# Side-chain swaps in a minibinder against a Melghirimyces bacteriocin

The target is a bacteriocin of the Lactococcin_972 family from Melghirimyces, and the sequence used may be just one domain of the protein.

Target sequence: MKVKKRLLQVVSVGLICGSLSIPASASATTLNGGWTEGEGSWNTEKVSIQGPQAHNGWTEAHPDKFGYERAVGETVWKGVYHYTRARMVDRVSGGIRADSGRVHGSGYTIAKSPYASAIHLAKTFWGTP

Starting minibinder, 73 residues: QAPGFSPEMLEELERIFDERIRPRLKEKYAGKIARANRVVNRALKRVVEAPDIEDAEEAAERLMEEFERLMNQ

Predicted complex (target, then binder):
Amino acid sequence: MKVKKRLLQVVSVGLICGSLSIPASASATTLNGGWTEGEGSWNTEKVSIQGPQAHNGWTEAHPDKFGYERAVGETVWKGVYHYTRARMVDRVSGGIRADSGRVHGSGYTIAKSPYASAIHLAKTFWGTP
Amino acid sequence: QAPGFSPEMLEELERIFDERIRPRLKEKYAGKIARANRVVNRALKRVVEAPDIEDAEEAAERLMEEFERLMNQ
Repeated sequence: MKVKKRLLQVVSVGLICGSLSIPASASATTLNGGWTEGEGSWNTEKVSIQGPQAHNGWTEAHPDKFGYERAVGETVWKGVYHYTRARMVDRVSGGIRADSGRVHGSGYTIAKSPYASAIHLAKTFWGTP
Repeated sequence: QAPGFSPEMLEELERIFDERIRPRLKEKYAGKIARANRVVNRALKRVVEAPDIEDAEEAAERLMEEFERLMNQ
């Protein structure tokens, strides 16, 4: 069985040339932040004074398709109109594989992306419009 | 030191998973897929998040061990 041989070795018969660029994720919004799977929350210094009370991100496994999941984000921001957004992005190219779009509200919002392959990276976002 | 996977390697991993692994798990775990899928998804992520080839090979071996464990329940 080909899988009996190391999967990575079969895939990478050639040279592993993994100098992957970091996707530019700079935001132009007035106040924003997010969460990235495996890295945690970001923009914490900007958030310490004026940000939401909570922002959490996680993944939910597909109920019927192995190897698939979705990104889920939630934001608690009392008295503030804001958005939450959830995405699955290609970890190499940065390309968007699934996107909830912005889910707007005051107080509490939750956003769930479409399902995508679990090899992609889950990211969640919050901000003011 | 080498960073993670190239786009071609990710596509190949996804193809092998779809052809060799996913169909067998789906057949065995009808009705229990969500729980088993969380285990499989975590194992897949360890492979693609590995910092070098040696760690990726070790993670792939663990993925196969988890697959066999799931198949033997």

The site is mostly loop. It includes the target's stretch from Ala61 to Glu69, whose ends lie in strands, along with Glu37 and the loop segments Asp90 to Val92 and Ser117 to His120. All structures and binding effects described here were computed, and none was measured.

A script chose the swaps, all in the binder. Each was made on the best design so far, called the template, and compared with it.

## Step 1: Asn41Ile

Asn41, in helix 2, had no assignable contacts because the starting design could not be placed reliably on the target. With isoleucine, predicted affinity rose sharply, and this became the template. Ile41 settled against the target's Ala61, Gly67, Glu69 and Ala118. Those small alanine and glycine residues probably leave a shallow hollow that suits a compact hydrophobic group better than a polar amide.

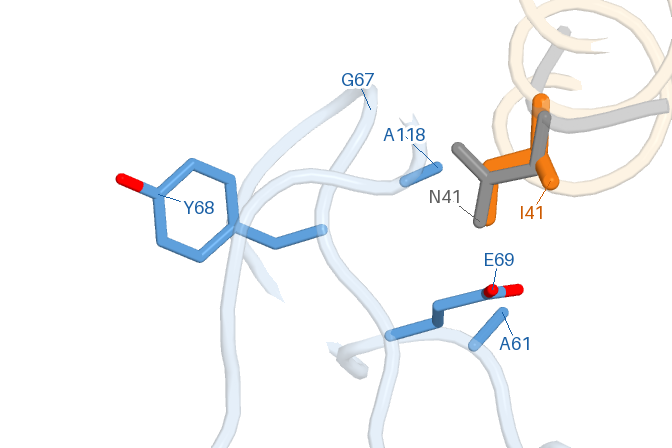
Asn41Ile, with the old side chain gray, the new one orange, and target Ala61, Gly67, Tyr68, Glu69 and Ala118 blue. The close-ups each come from a single predicted structure, whose polar contacts are dashed; the description keeps to bonds found in a majority of the models.

## Step 2: Asn37His

Asn37, in helix 2, hydrogen-bonded to the target backbone at His62, Lys65 and Gly67 and leaned on Phe66. Computed binding went down with histidine. The ring kept those contacts and added packing against target Ala61 and His62, but binder Lys26 lost a backbone hydrogen bond to target Asp64. The larger group may have fitted the loop less comfortably.

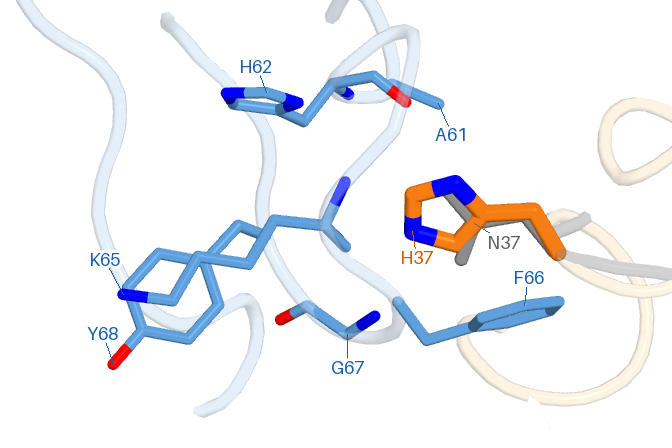
Asn37His beside the target stretch from Ala61 to Tyr68.

## Step 3: Ile41Met

Ile41 occupied the patch formed by target Ala61, Gly67, Glu69 and Ala118. The methionine variant was expected to be a much weaker binder, and its placement became uncertain. Hydrophobicity alone was evidently not enough, and the patch may prefer a short, branched shape to a long, flexible one.

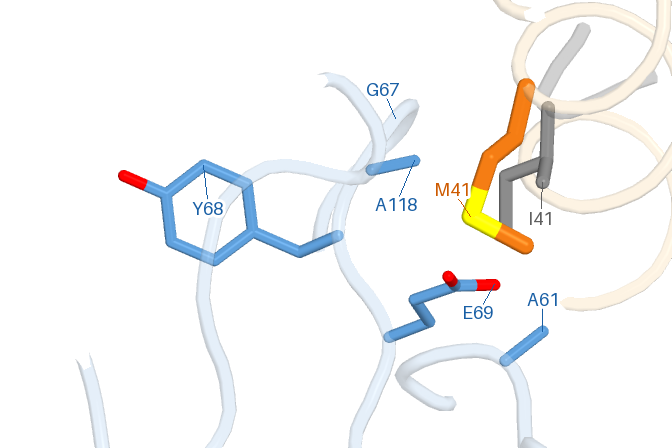
Ile41Met laid onto the template's pose near target Ala61, Gly67, Glu69 and Ala118.

## Step 4: Leu13Tyr

Leu13, in helix 1, only grazed target Ile119. Tyrosine was expected to hurt badly, and no dependable binding arrangement emerged. So light a contact does not explain the loss, though the ring might have disturbed the binder's own packing.

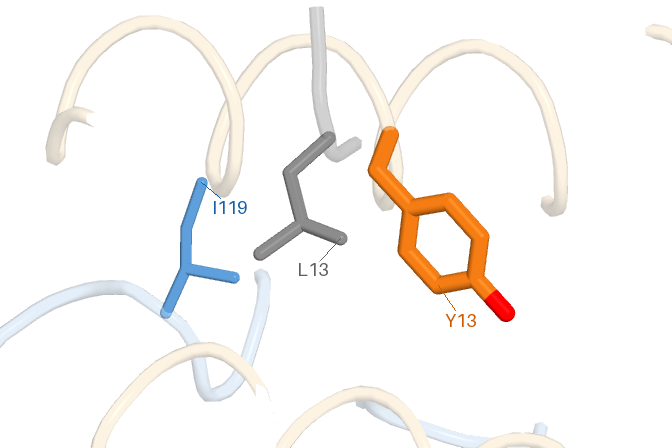
Leu13Tyr laid onto the template's pose near target Ile119.

## Step 5: Val48Tyr

Val48, in helix 2, rested against target Arg91 and Ile119. Predicted affinity fell with tyrosine. The ring kept both partners and reached target Ala118, while binder Lys26 lost its hydrogen bond to target Asp64. The added bulk may have strained the fit elsewhere.

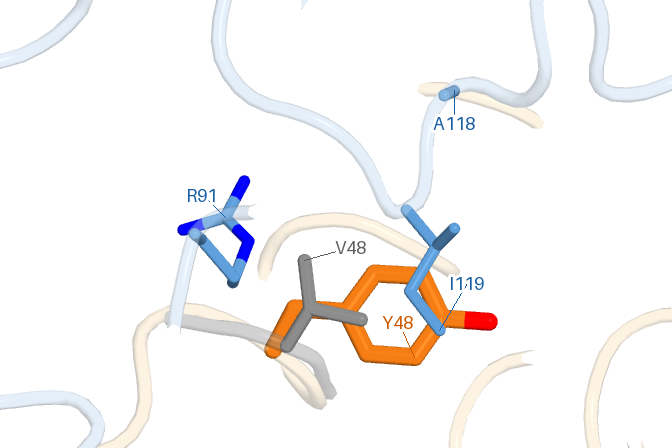
Val48Tyr with target Arg91, Ala118 and Ile119.

## Step 6: Pro3Leu

Pro3, in the binder's N-terminal loop, had no lasting contact with the target. Computed binding went up with leucine, and the swap joined Ile41 in the template.

Leu3 made no stable contact either, but the binder repositioned. Its Leu10, Glu14 and Arg22 gained packing against target Arg91, Ser117 and Phe66, respectively, while Lys26 lost its bond to target Asp64. The benefit was presumably indirect, through the seating of helix 1.

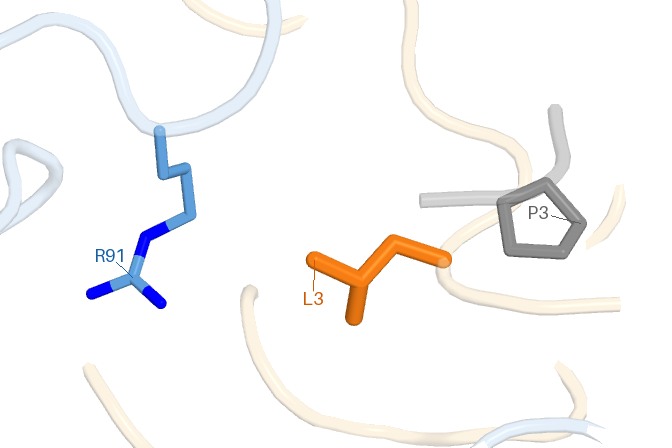
Pro3Leu with target Arg91.

## Step 7: Glu11Asp

Glu11, in helix 1, formed a salt bridge with target Arg97. The aspartate variant was far less likely to bind, by the model. The bridge survived, but the binder moved, losing Leu44's contact with target Gly67 and Lys45's hydrogen bond to the backbone of target Ala118. Holding the bridge with a shorter side chain may have pulled the binder out of position.

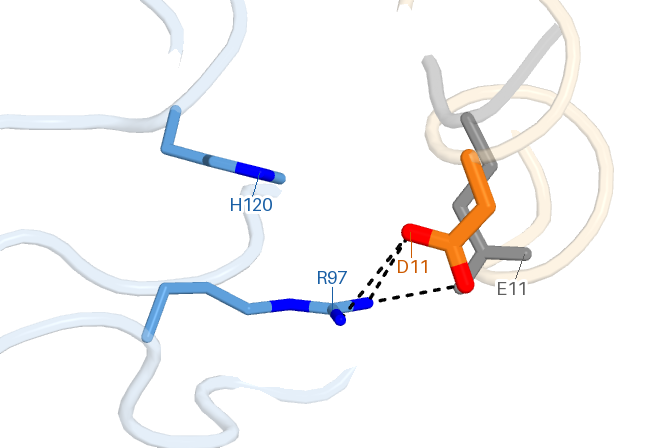
Glu11Asp with target Arg97 and His120.

## Step 8: Gln1Asn

Gln1, at the binder's tip, made no persistent target contact. With asparagine, predicted affinity dropped steeply and the docking became unreliable. The contacts offer no explanation, and such sensitivity suggests that the prediction for this template was fragile.

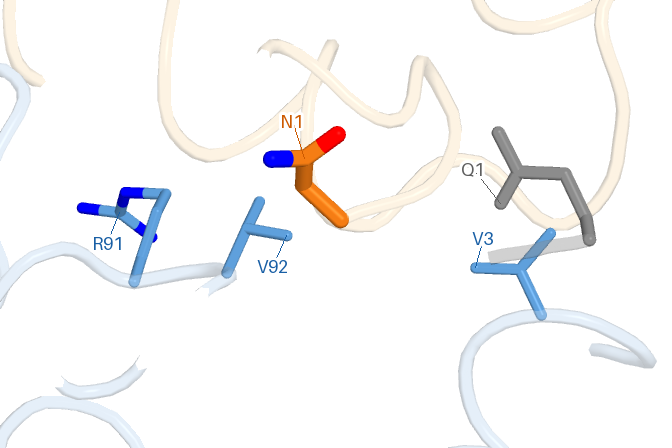
Gln1Asn laid onto the template's pose, with target Val3, Arg91 and Val92.

## Step 9: Leu25Ile

Leu25, in helix 1, lay against target Phe66. Isoleucine was expected to hurt severely, and the complex lost its defined arrangement. The two residues are isomers, so shape is the likely cause: branching closer to the backbone changes the surface offered to the ring.

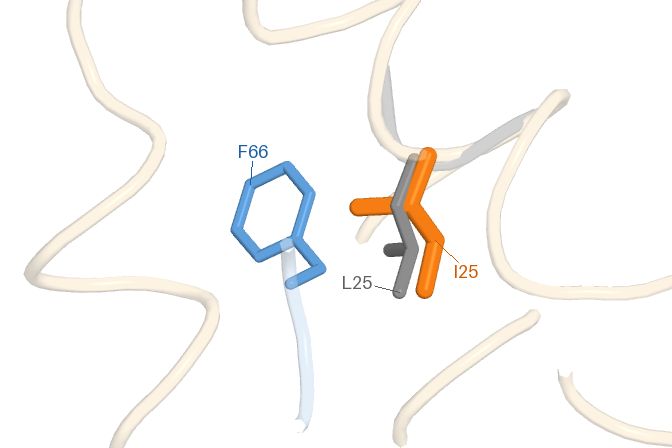
Leu25Ile laid onto the template's pose beside target Phe66.

## Step 10: Val40Leu

Val40 touched target Phe66 from helix 2. Computed binding went far down with leucine, leaving no trustworthy placement. The space beside the ring may have been too tight for an extra carbon.

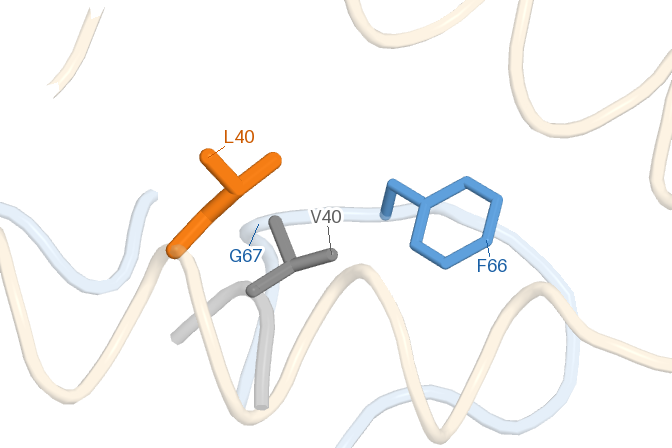
Val40Leu laid onto the template's pose near target Phe66 and Gly67.

## Step 11: Asn37Ser

In this template, Asn37 bonded to the backbone of target His62, Lys65 and Gly67 and contacted Ala61 and Phe66. Serine made the design much less likely to bind, by the model, with no settled position on the target. A short hydroxyl probably cannot span those backbone groups. Together with the histidine result, this suggests that asparagine's reach and geometry both mattered.

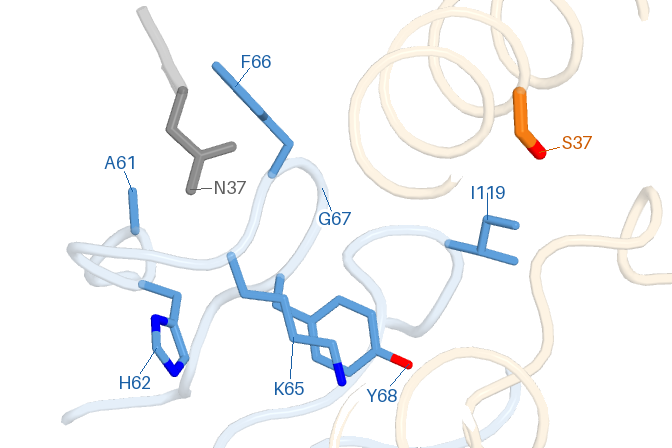
Asn37Ser laid onto the template's pose near target Ala61, His62 and Lys65 to Tyr68.

## Step 12: Glu14Lys

Glu14, in helix 1, sat against target Ser117 and Ile119. Reversing its charge lowered predicted affinity. Lysine kept both contacts, but the binder shifted, giving up packing against target Arg91 and Gly67 and bringing its Glu11 near the like-charged target Asp90. That rearrangement seems a likelier cause than the local packing.

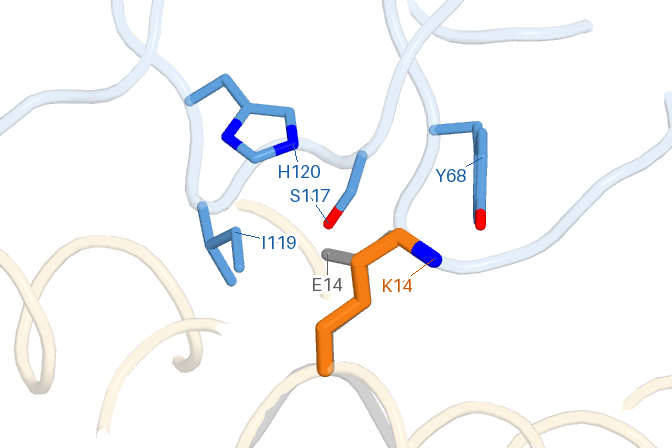
Glu14Lys with target Tyr68, Ser117, Ile119 and His120.

## Step 13: Val40Ile

Val40 was again the starting point, in contact with target Phe66. The isoleucine variant was expected to be a weaker binder. It still met Phe66, but the pose changed and binder Leu10 came away from target Arg91 and Val92. Both enlargements at position 40 therefore hurt the prediction, consistent with limited room.

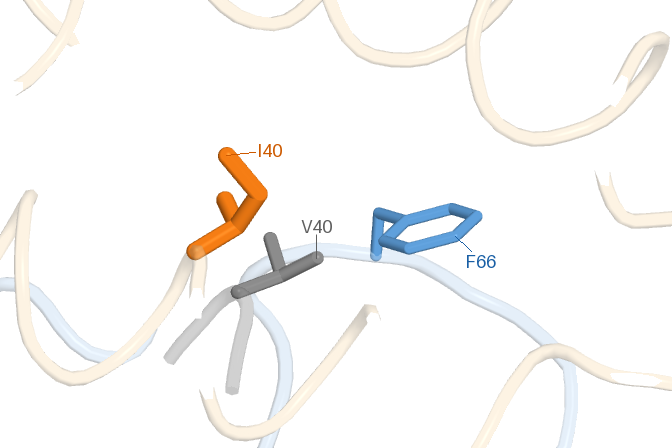
Val40Ile beside target Phe66.

## Step 14: Leu25Tyr

Leu25 was one of several binder side chains surrounding target Phe66. With tyrosine, computed binding went down sharply. Tyr25 touched the ring, but the binder moved and its Tyr29 lost contact with Phe66. As with isoleucine, a different shape seems to have upset a closely fitted cluster.

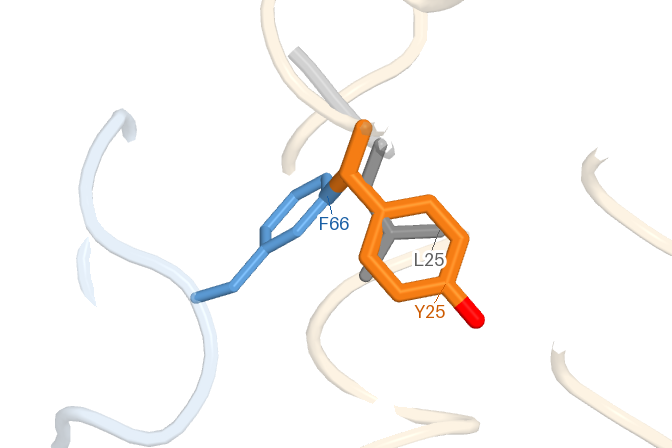
Leu25Tyr beside target Phe66.

## Step 15: Leu10Tyr

Leu10, in helix 1, nestled against target Arg91 and Val92. Predicted affinity fell a long way with tyrosine. The ring kept those neighbors and added target Ile119, but the binder shifted. Its N-terminal region picked up target Gly14 and Leu15, while contacts with Ser117 and Gly67 were lost. The ring was probably too bulky for the original seating.

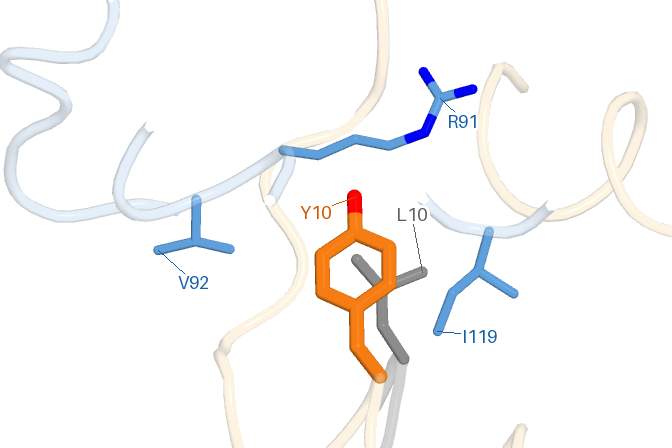
Leu10Tyr with target Arg91, Val92 and Ile119.

## Step 16: Tyr29Met

Tyr29, in helix 1, pressed against target Phe66. Methionine was expected to hurt greatly, and the binder could no longer be placed with confidence. A flexible chain likely made a poor substitute for a broad, rigid aromatic partner.

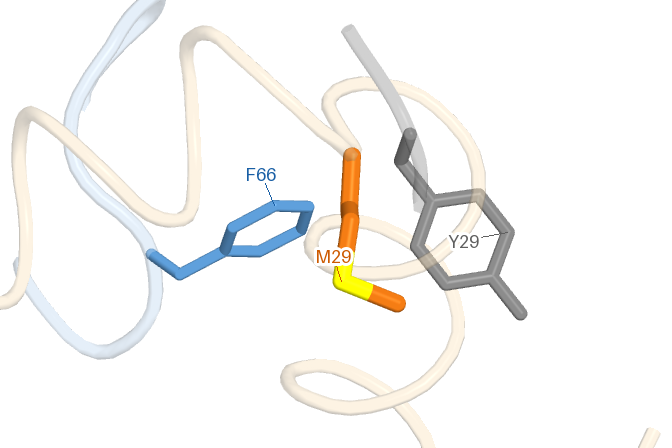
Tyr29Met laid onto the template's pose beside target Phe66.

## Step 17: Glu49Asp

Glu49, in helix 2, made only glancing contact with target Arg91. The aspartate variant was expected to be a far weaker binder. Asp49 did form a salt bridge with Arg91, but binder Leu44 left target Gly67. These changes do not readily explain so large a drop, though they show that a new salt bridge need not improve a design.

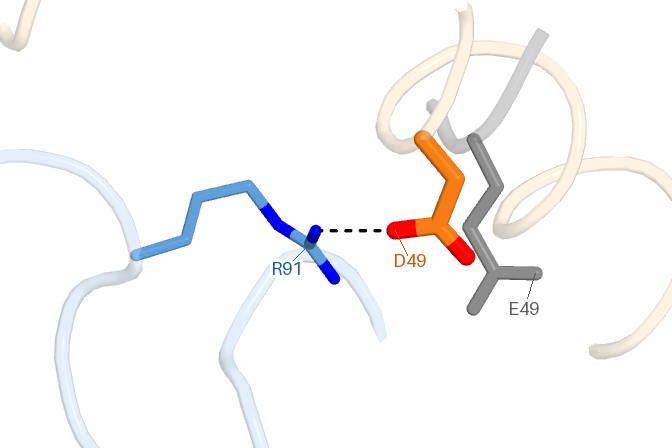
Glu49Asp beside target Arg91.

## Step 18: Leu10Phe

Leu10's partners in the template were still target Arg91 and Val92. Phenylalanine sent computed binding far down. Like tyrosine, it reached target Ile119, the binder moved, and its Leu44 lost target Gly67. Since phenylalanine has no hydroxyl, ring bulk is the likely common problem.

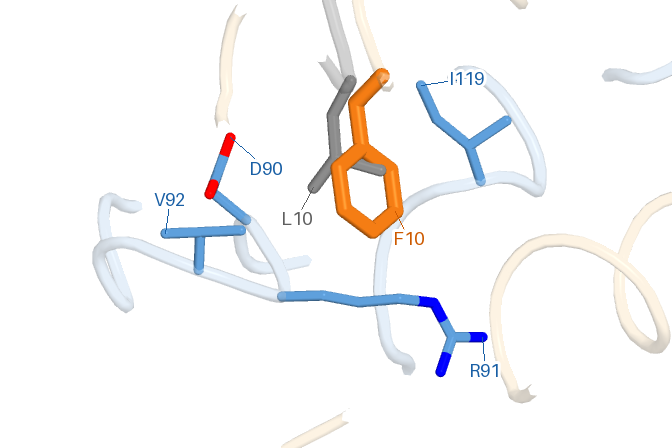
Leu10Phe with target Asp90, Arg91, Val92 and Ile119.

## Step 19: Ile33Pro

Ile33, in helix 2, touched target Asp64 and Phe66. Predicted affinity rose greatly with proline, and the swap was kept.

Pro33 contacted only Phe66. Binder Ala36 lost its contact with that ring, and Lys45 lost its hydrogen bond to target Ala118, so added contacts cannot account for the gain. Proline may have stiffened this part of the binder, or relieved an awkward fit against the target's acidic Asp64.

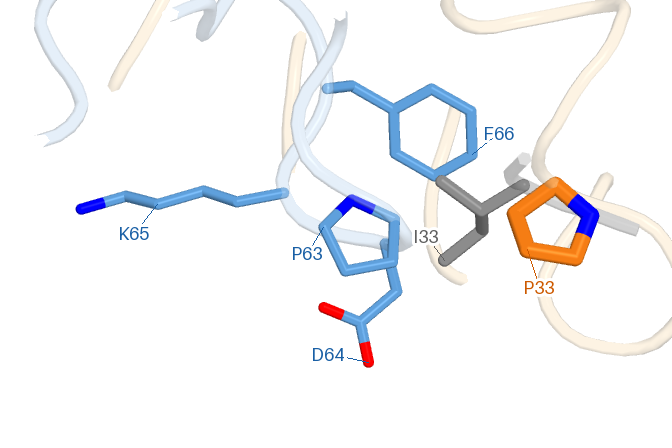
Ile33Pro with target Pro63, Asp64, Lys65 and Phe66.

## What this target wants from a binder

The best design carried Pro3Leu, Ile33Pro and Asn41Ile. It had a confidently modelled interface and was expected to be a much stronger binder than the starting design.

Final sequence: QALGFSPEMLEELERIFDERIRPRLKEKYAGKPARANRVVIRALKRVVEAPDIEDAEEAAERLMEEFERLMNQ

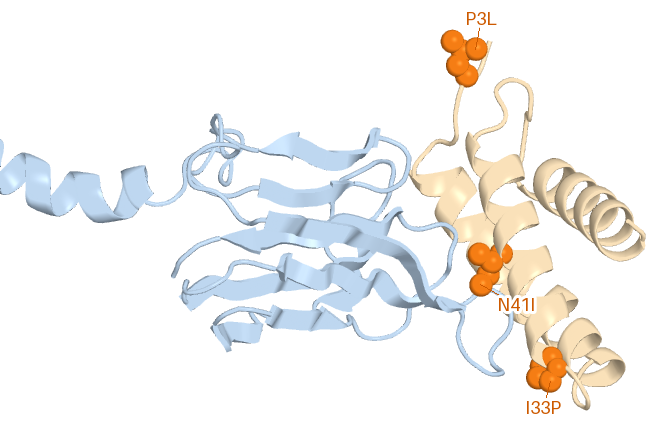
The final complex, with the target pale blue, the binder pale orange and the side chains that differ from the start as orange spheres.

The predictions favor a close-fitting pocket around target Phe66, built here from binder Phe17, Arg22, Leu25, Lys26, Tyr29, Pro33, Asn37 and Val40. Among the residues tried, they prefer leucine at 25, an aromatic ring at 29, proline at 33 and the small valine at 40.

Next to that pocket, they favor asparagine at binder position 37, bonding to the backbone of target His62, Lys65 and Gly67, and isoleucine at 41, covering target Ala61, Gly67, Glu69 and Ala118. Toward target Arg91, Val92 and Ile119, modest aliphatic side chains are preferred, as in binder Leu10 and Val48. Leucine at 3 seems to help indirectly.

Polar contacts completed the modelled interface. Binder Asp18 hydrogen-bonded to target Tyr68, Lys45 paired with target Glu37 and Glu69, and Glu49 paired with target Arg91. Of these, only position 49 was varied.

The predictions argue against aromatic rings at binder positions 10, 13, 25 and 48, larger side chains at 40, shorter acids at 11 and 49, and lysine at 14. Above all, they favor side chains whose shape preserves the fit of both helices, even over ones that make extra contacts.